Side chains along a shared strand: a minibinder for a Nitrospirota acylphosphatase

A tryptophan is the most distinctive residue of this site on the acylphosphatase from Nitrospirota. Its broad ring system, which can both pack against a neighbor and donate a hydrogen bond, sits at one end of an accessible stretch of beta strand.

Target sequence: MEKQMEGIVRAYVCVSGKVQGVGFRAFAQMQANNRRLHGWVRNRADGTVELEIEGPQASVQAFLQVLHDGPPLSRVLQVTVDWKDPNRQTEGFKIIRTFL

Starting binder: SDIVLLKFRKGNISLVVKLLKTGILKIVLRDDDPNNPRQLSIYSPLPKDLKKKELKAAEKVKKKLAKGEIDYEQAKEELKKAGQKYKAEAEAQ

Predicted starting complex, target first:
């Protein structure tokens, strides 16, 4: 039986595949907002999409599930989730820019 | 229902690999150290043959953990690297 964190959870997520240039960040923001989840999403230079998501465990799990579907024209090949302690200070879910 | 393919525990470290009903391979690495609890989950909707390769990579990580050759962070990086390798193979197919 797998032990899960209860209540509010936080995850750092990396999504691999054909996920840039296909509306993935906007898709992630819409799905997070629909579930009232907090965090951020951005493209990485290596072609992946990284995000942080925080909220009720059931809602975060549902969000992670829909990431496998993605927007049209995407192809998700791996989702890596690094679970972290909640910080409970985030506001909304934002697309952020990085060129690093 | 989900099928457990690998289950390992030594001290605070555990590694579990499941084949979910959806066909996705799920790998969970945990460290239950009360001072620094950590958990990694990897979801891989890879083709069947590449899932077998990823499972073999997880079995190698299990052996290294059992021998005390690697810690949680090293195991996490090995599992992530194996996933990236087989993602590249899947894209080539």
């Amino acid at each position: 039986m797998e032990k899960q964190m209860e209540g509010i959870v936080r995850a750092y997520v990396c999504v691999s595949g054909k996920v840039q240039g296909v509306g993935f960040r906007a898709f992630a923001q819409m799905q997070a907002n629909n579930r009232r989840l907090h965090g951020w999403v951005r493209n990485r230079a290596d072609g992946t999409v990284e995000l942080e998501i925080e909220g009720p465990q059931a809602s975060v799990q549902a969000f992670l599930q829909v990431l496998h579907d993605g927007p049209p024209l995407s192809r998700v090949l791996q989702v890596t989730v690094d679970w972290k302690d909640p910080n409970r200070q985030t506001e909304g879910f934002k697309i952020i820019r990085t060129f690093l | 229902s989900d099928i457990v393919l690998l289950k390992f525990r030594k001290g605070n470290i555990s590694l579990v690999v499941k084949l979910l009903k959806t066909g996705i391979l799920k790998i969970v690495l945990r460290d239950d150290d009360p001072n620094n609890p950590r958990q990694l989950s990897i979801y891989s909707p890879l083709p069947k043959d590449l899932k077998k390769k990823e499972l073999k990579a997880a079995e190698k990580v299990k052996k290294k953990l059992a021998k005390g050759e690697i810690d949680y962070e090293q195991a996490k990086e090995e599992l992530k690297k194996a996933g990236q390798k087989y993602k590249a193979e899947a894209e080539a197919q």

Every gain, loss and unchanged result below was estimated by computation, as was every structure, and none was measured.

In the starting model, the binder's fourth strand paired with the target's strand, with backbone hydrogen bonds joining binder Gln39, Ser41 and Tyr43 to target Trp83, Val81 and Val79, respectively. The binder's second helix lay alongside. Each round introduced mutations into the parent sequence, meaning the best binder so far, and was judged against it. Only an improvement replaced the parent.

Round 1 tested Q39F on the pairing strand, where glutamine lay against target Trp83. Predicted binding was weaker, and the variant could not be placed reliably on the target, so no contacts were available to explain the loss.

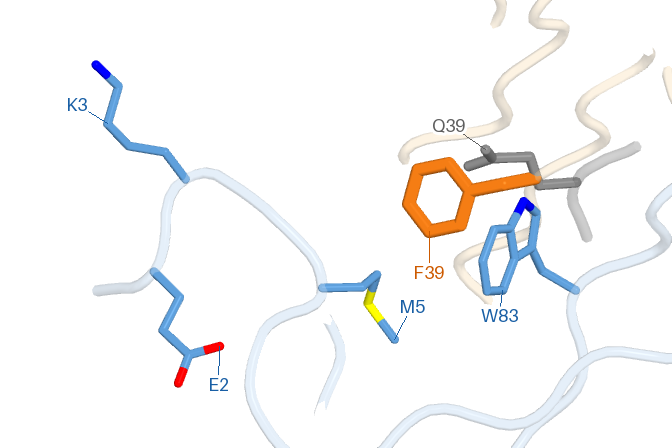
Q39F near target Glu2, Lys3, Met5 and Trp83, with the old side chain gray, the new one orange and target residues blue. The close-ups each come from a single predicted structure, whose polar contacts are dashed; the discussion ignores those that don't recur across predictions.

Round 2 combined Y43T with G83Q. The strand tyrosine had rested on target His68 and Val81, while binder Gly83, in the second helix, had grazed target Gln78. Predicted affinity was far lower. No dependable pose emerged, and either the lost ring or crowding at the former glycine could have been responsible.

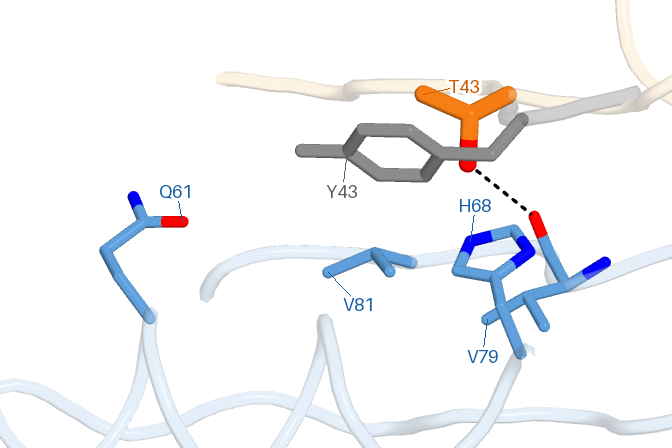
Y43T with target Gln61, His68, Val79 and Val81.

In round 3, L40Q replaced a strand leucine that lightly brushed target Thr80, Val81 and Asp82. The mutation was expected to hurt. The pose was uncertain, but the loss suggested that a nonpolar side chain mattered here despite its sparse contacts.

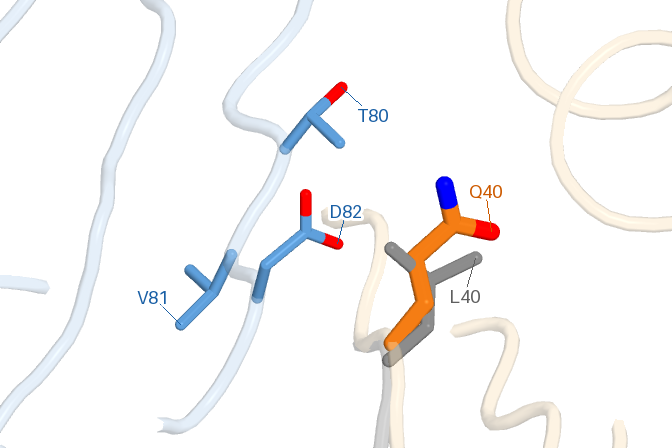
L40Q opposite target Thr80, Val81 and Asp82.

Round 4 paired Y43T with Q84T, removing both the ring beside target His68 and Val81 and a helix glutamine that hydrogen-bonded to target Gln78. Predicted binding was about the same. Thr43 kept the backbone pairing and added hydrogen bonds to target His68 and the Val79 backbone, perhaps compensating for the ring, while Thr84 hardly reached Gln78. This cast suspicion on G83Q in round 2, although that mutation was never tested alone.

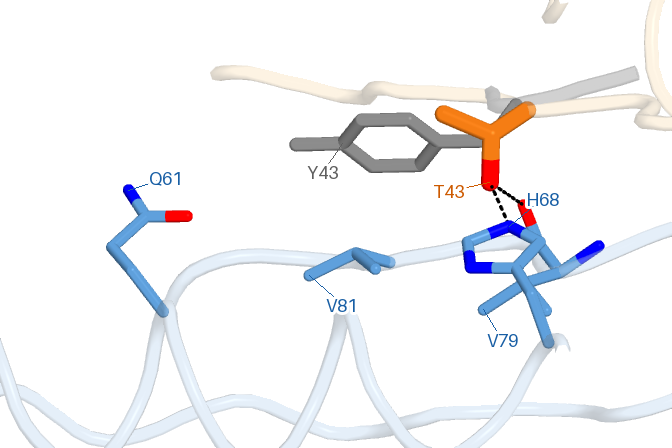
Y43T among target Gln61, His68, Val79 and Val81.

Round 5 changed adjacent strand residues with I42Y and Y43Q. The isoleucine had touched target Gln78, and the tyrosine target His68 and Val81. The pair was expected to hurt greatly. Without a trustworthy model of the complex, the loss could not be assigned to either mutation.

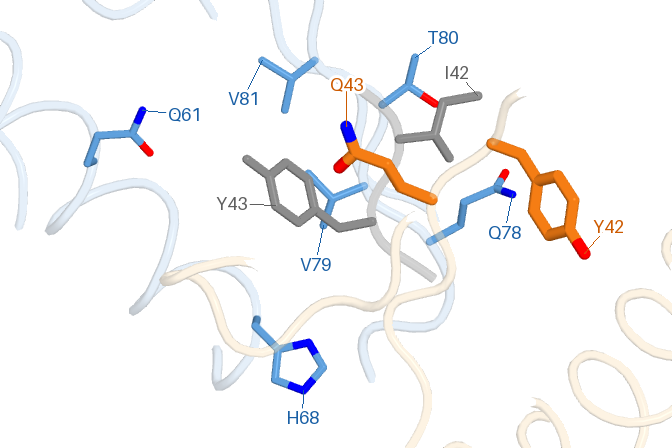
Y43Q and I42Y with target Gln61, His68, Gln78, Val79, Thr80 and Val81.

Round 6 introduced S41P, where serine hydrogen-bonded to target Trp83 and paired with the backbone of target Val81. Predicted binding was much weaker, with no reliable pose. Proline lacks an amide hydrogen and restricts the backbone, so it probably disrupted the strand pairing.

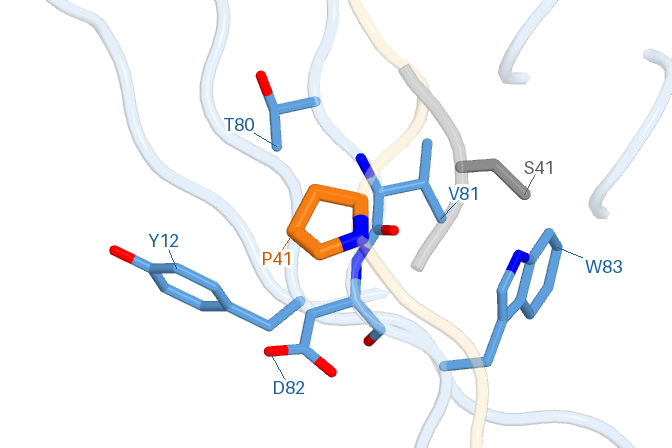
S41P laid onto the parent's pose, with target Tyr12, Thr80, Val81, Asp82 and Trp83.

Round 7 made I24L in the binder's third strand, at a contact with target His68. Predicted affinity was essentially unchanged. Leucine met the same histidine, which suggested that either nonpolar shape would serve.

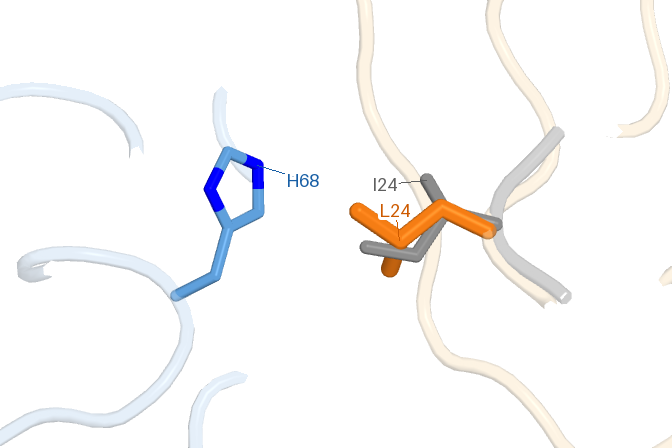
I24L beside target His68.

In round 8, I42D replaced the isoleucine lying against target Gln78. Predicted affinity dropped sharply, and the binder's placement became uncertain. Aspartate is short, charged and poorly suited to strands, so it may have cost both packing and strand stability.

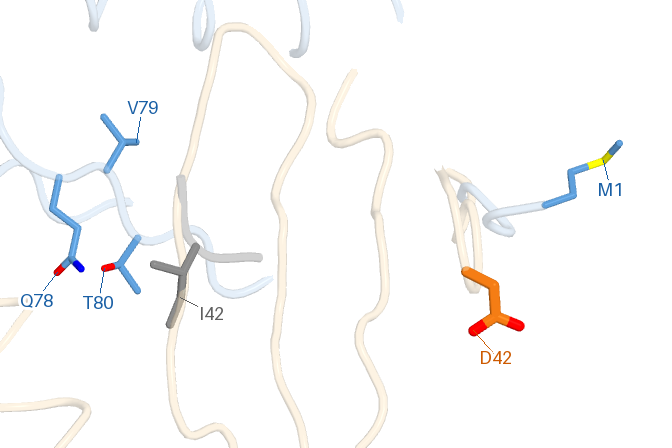
I42D laid onto the parent's pose, with target Met1, Gln78, Val79 and Thr80.

Round 9 tested Q39N, shortening the side chain next to target Trp83. Predicted binding was stronger, and the variant became the parent sequence. Asparagine kept the same backbone bond and packing. Farther away, binder Leu46 met target Leu77 and the backbone of binder Ala90 bonded to target Arg75, but the local contacts did not explain the gain.

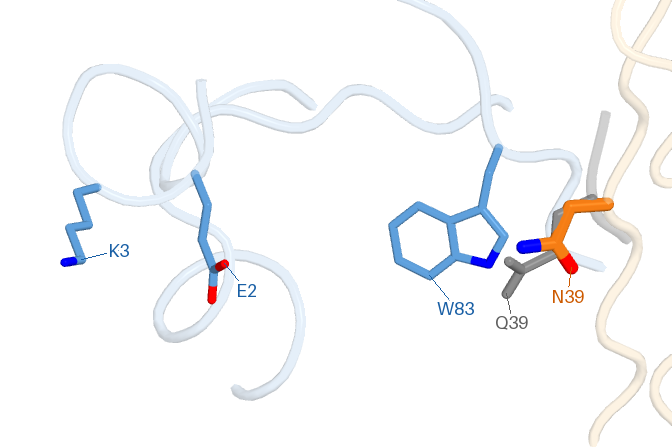
Q39N near target Glu2, Lys3 and Trp83.

Round 10 combined S41E and P45N. In this parent, Ser41 made only its backbone bond to target Val81, while Pro45, in the loop after the strand, touched target His68 and Leu77. Predicted affinity was far higher, and both mutations were carried forward. Glu41 kept the pairing and also lay along target Trp83, hydrogen-bonding to it. Asn45 formed a backbone bond with Leu77, and binder Glu54 and the Gly83 backbone gained bonds to target Gln78, although the Ala90 contacts disappeared. A longer reach to the tryptophan and an extended strand pairing plausibly both contributed.

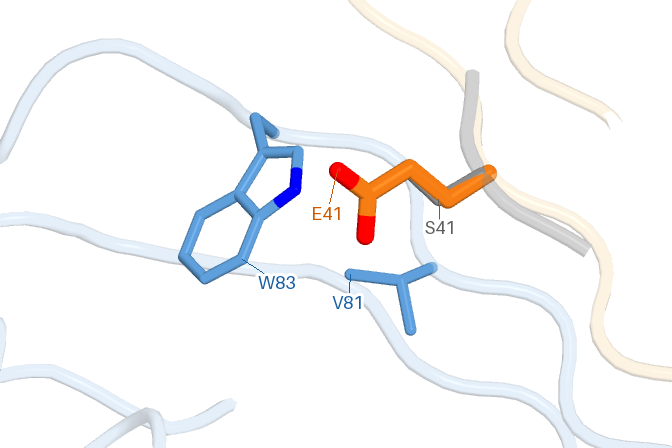
S41E with target Val81 and Trp83.

Round 11 introduced L40D, where leucine now rested against target Asp82. This was expected to hurt severely, and no convincing pose was found. Repulsion between the two aspartates was a likely factor, on top of the loss of nonpolar surface shared with L40Q.

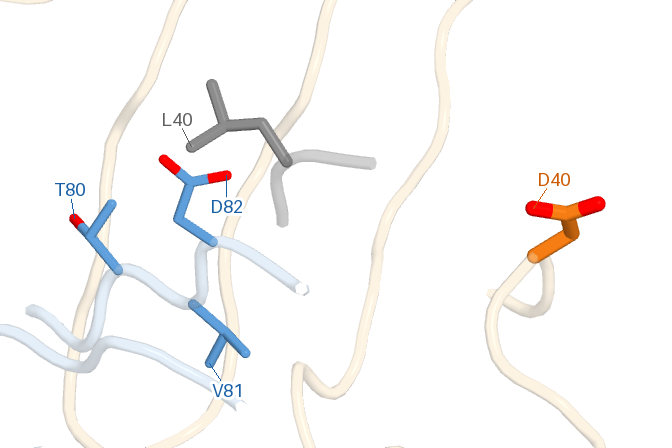
L40D laid onto the parent's pose, with target Thr80, Val81 and Asp82.

Round 12 paired I24Y with E41A. The isoleucine had only skimmed target His68, whereas the glutamate engaged target Trp83 and paired with Val81. Predicted binding weakened. Tyr24 leaned on His68 and bonded to its backbone, but Ala41 retained only the strand pairing. Losing the tryptophan contacts probably outweighed anything the tyrosine offered.

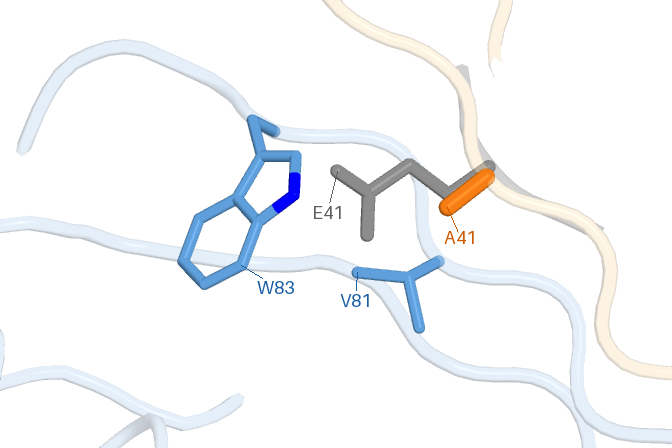
E41A with target Val81 and Trp83.

In round 13, N39Q restored glutamine beside target Trp83, and L40F enlarged the residue touching target Asp82. Together they were expected to help, and this variant became the parent sequence. Gln39 made the same contacts as asparagine, while Phe40 spanned target Thr80 and Asp82, and binder Ile42 also reached Thr80. Since asparagine had earlier outperformed glutamine, the broader nonpolar ring was the likelier source of the gain, though it was not tested separately.

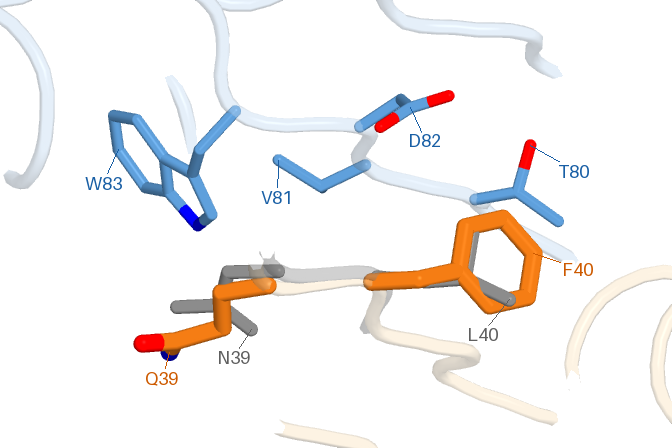
N39Q and L40F along target Thr80, Val81, Asp82 and Trp83.

Round 14 combined Q39K, at the contact with target Trp83, and I42Y, over target Gln78 and Thr80. Predicted affinity hardly moved. Lys39 preserved the existing contacts, and Tyr42 kept the packing while adding a hydrogen bond to Gln78. Losses elsewhere, including binder Glu54's bond to that glutamine, may have offset it. Tolerance of Tyr42 here pointed toward Y43Q in round 5, albeit in a different parent.

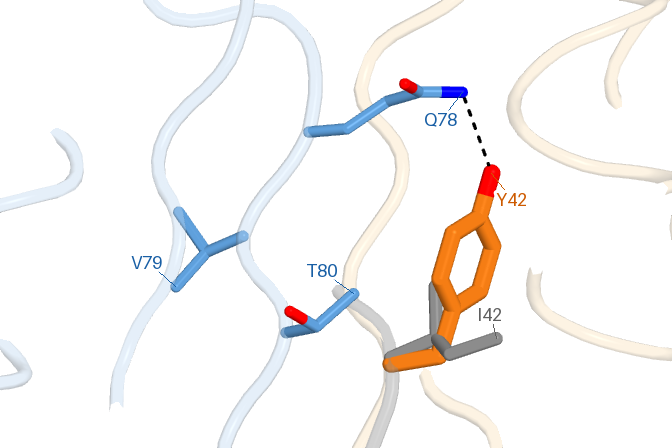
I42Y with target Gln78, Val79 and Thr80.

Round 15 tested Q39F, next to target Trp83, with K76Y, which replaced a helix lysine salt-bridged to target Asp82. The pair was expected to make little difference. Phe39 maintained the tryptophan contacts, and Tyr76 found no lasting partner. The salt bridge thus seemed dispensable in this combination, and the cost of Q39F in round 1 apparently depended on the surrounding sequence.

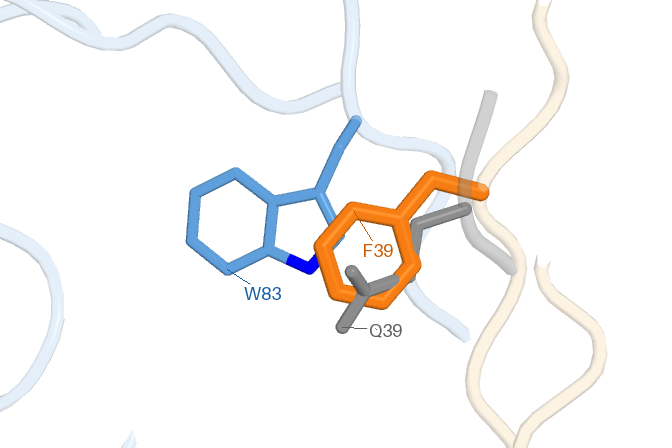
Q39F beside target Trp83.

Round 16 brought together Y43T and K87H. The tyrosine had covered target His68 and Val81, and the helix lysine had touched target Ser16. Predicted affinity was lower. Thr43 made the same hydrogen bonds as in round 4, and His87 contacted target Ser16 and Leu77, but binder Asn45 lost its packing on Leu77 and binder Gly83 its bond to target Gln78. Because threonine had been tolerated once, the loss might have reflected its partner mutation or the changed parent.

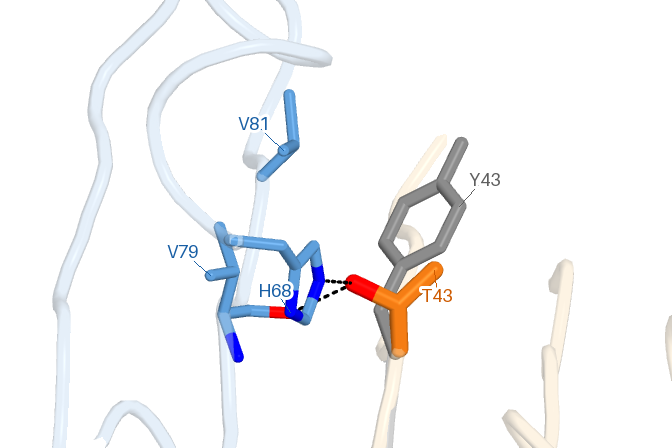
Y43T with target His68, Val79 and Val81.

In round 17, L46F enlarged a loop residue lying on target Leu77. Predicted binding stayed level. The ring also reached target Gln78, which gained a hydrogen bond from binder Ser44 and lost one from binder Glu54, possibly an even exchange.

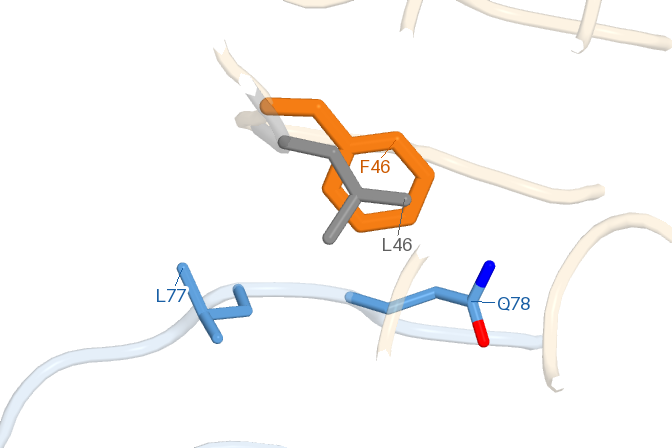
L46F near target Leu77 and Gln78.

Round 18 combined Y43L and S44K on the pairing strand. The tyrosine had sat against target His68 and Val81, and the serine had made only glancing contact with target Leu77 and Gln78. Predicted binding was far weaker. Leu43 kept the backbone pairing and His68 but lost Val81. Lys44 packed against Gln78 and bonded to it, while binder Ile24, Asn45 and Glu54 gave up contacts. Reduced coverage at position 43 and crowding around Gln78 were both plausible causes.

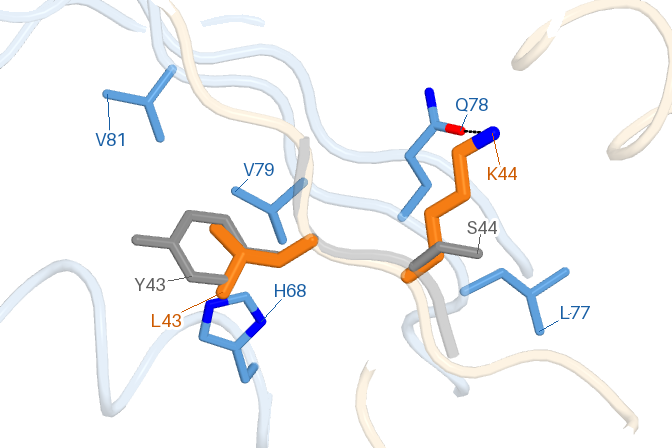
Y43L and S44K with target His68, Leu77, Gln78, Val79 and Val81.

The best design overall came from round 13. It differed from the start by L40F, S41E and P45N, position 39 having returned to glutamine. Its predicted binding was far stronger than the starting binder's, and its interface was modelled with confidence.

Final binder: SDIVLLKFRKGNISLVVKLLKTGILKIVLRDDDPNNPRQFEIYSNLPKDLKKKELKAAEKVKKKLAKGEIDYEQAKEELKKAGQKYKAEAEAQ

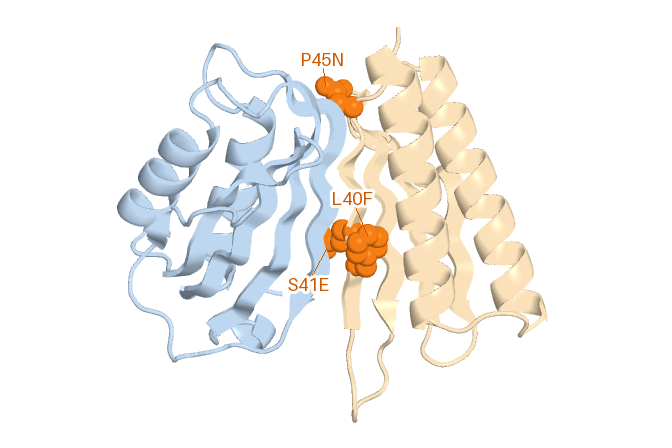
The final complex, with the target pale blue, the binder pale orange and the side chains that differ from the start as orange spheres.

The predictions favored a binder strand paired with the target from Leu77 to Trp83, through the backbone of binder positions 39, 41, 43 and 45. Along it, they favored a large nonpolar side chain at 40 over target Thr80 and Asp82, a long hydrogen-bond acceptor such as glutamate at 41 against target Trp83, and, alongside that glutamate, asparagine in place of proline at 45. Position 42 suited a bulky residue, isoleucine or tyrosine, over target Gln78 and Thr80. Tyrosine was the safest choice at 43, where it bridged target His68 and Val81, while position 39 accepted several side chains depending on context.

The changes to avoid, by these predictions, were proline at binder position 41, aspartate at 40 or 42, and glutamine at 40. Enlarging binder Gly83 or Ser44 was also suspect, though each was tried only together with loss of Tyr43. Added contacts brought no predicted gain in several rounds where established ones slipped, so the models favored preserving the strand pairing and the packing on both sides of it.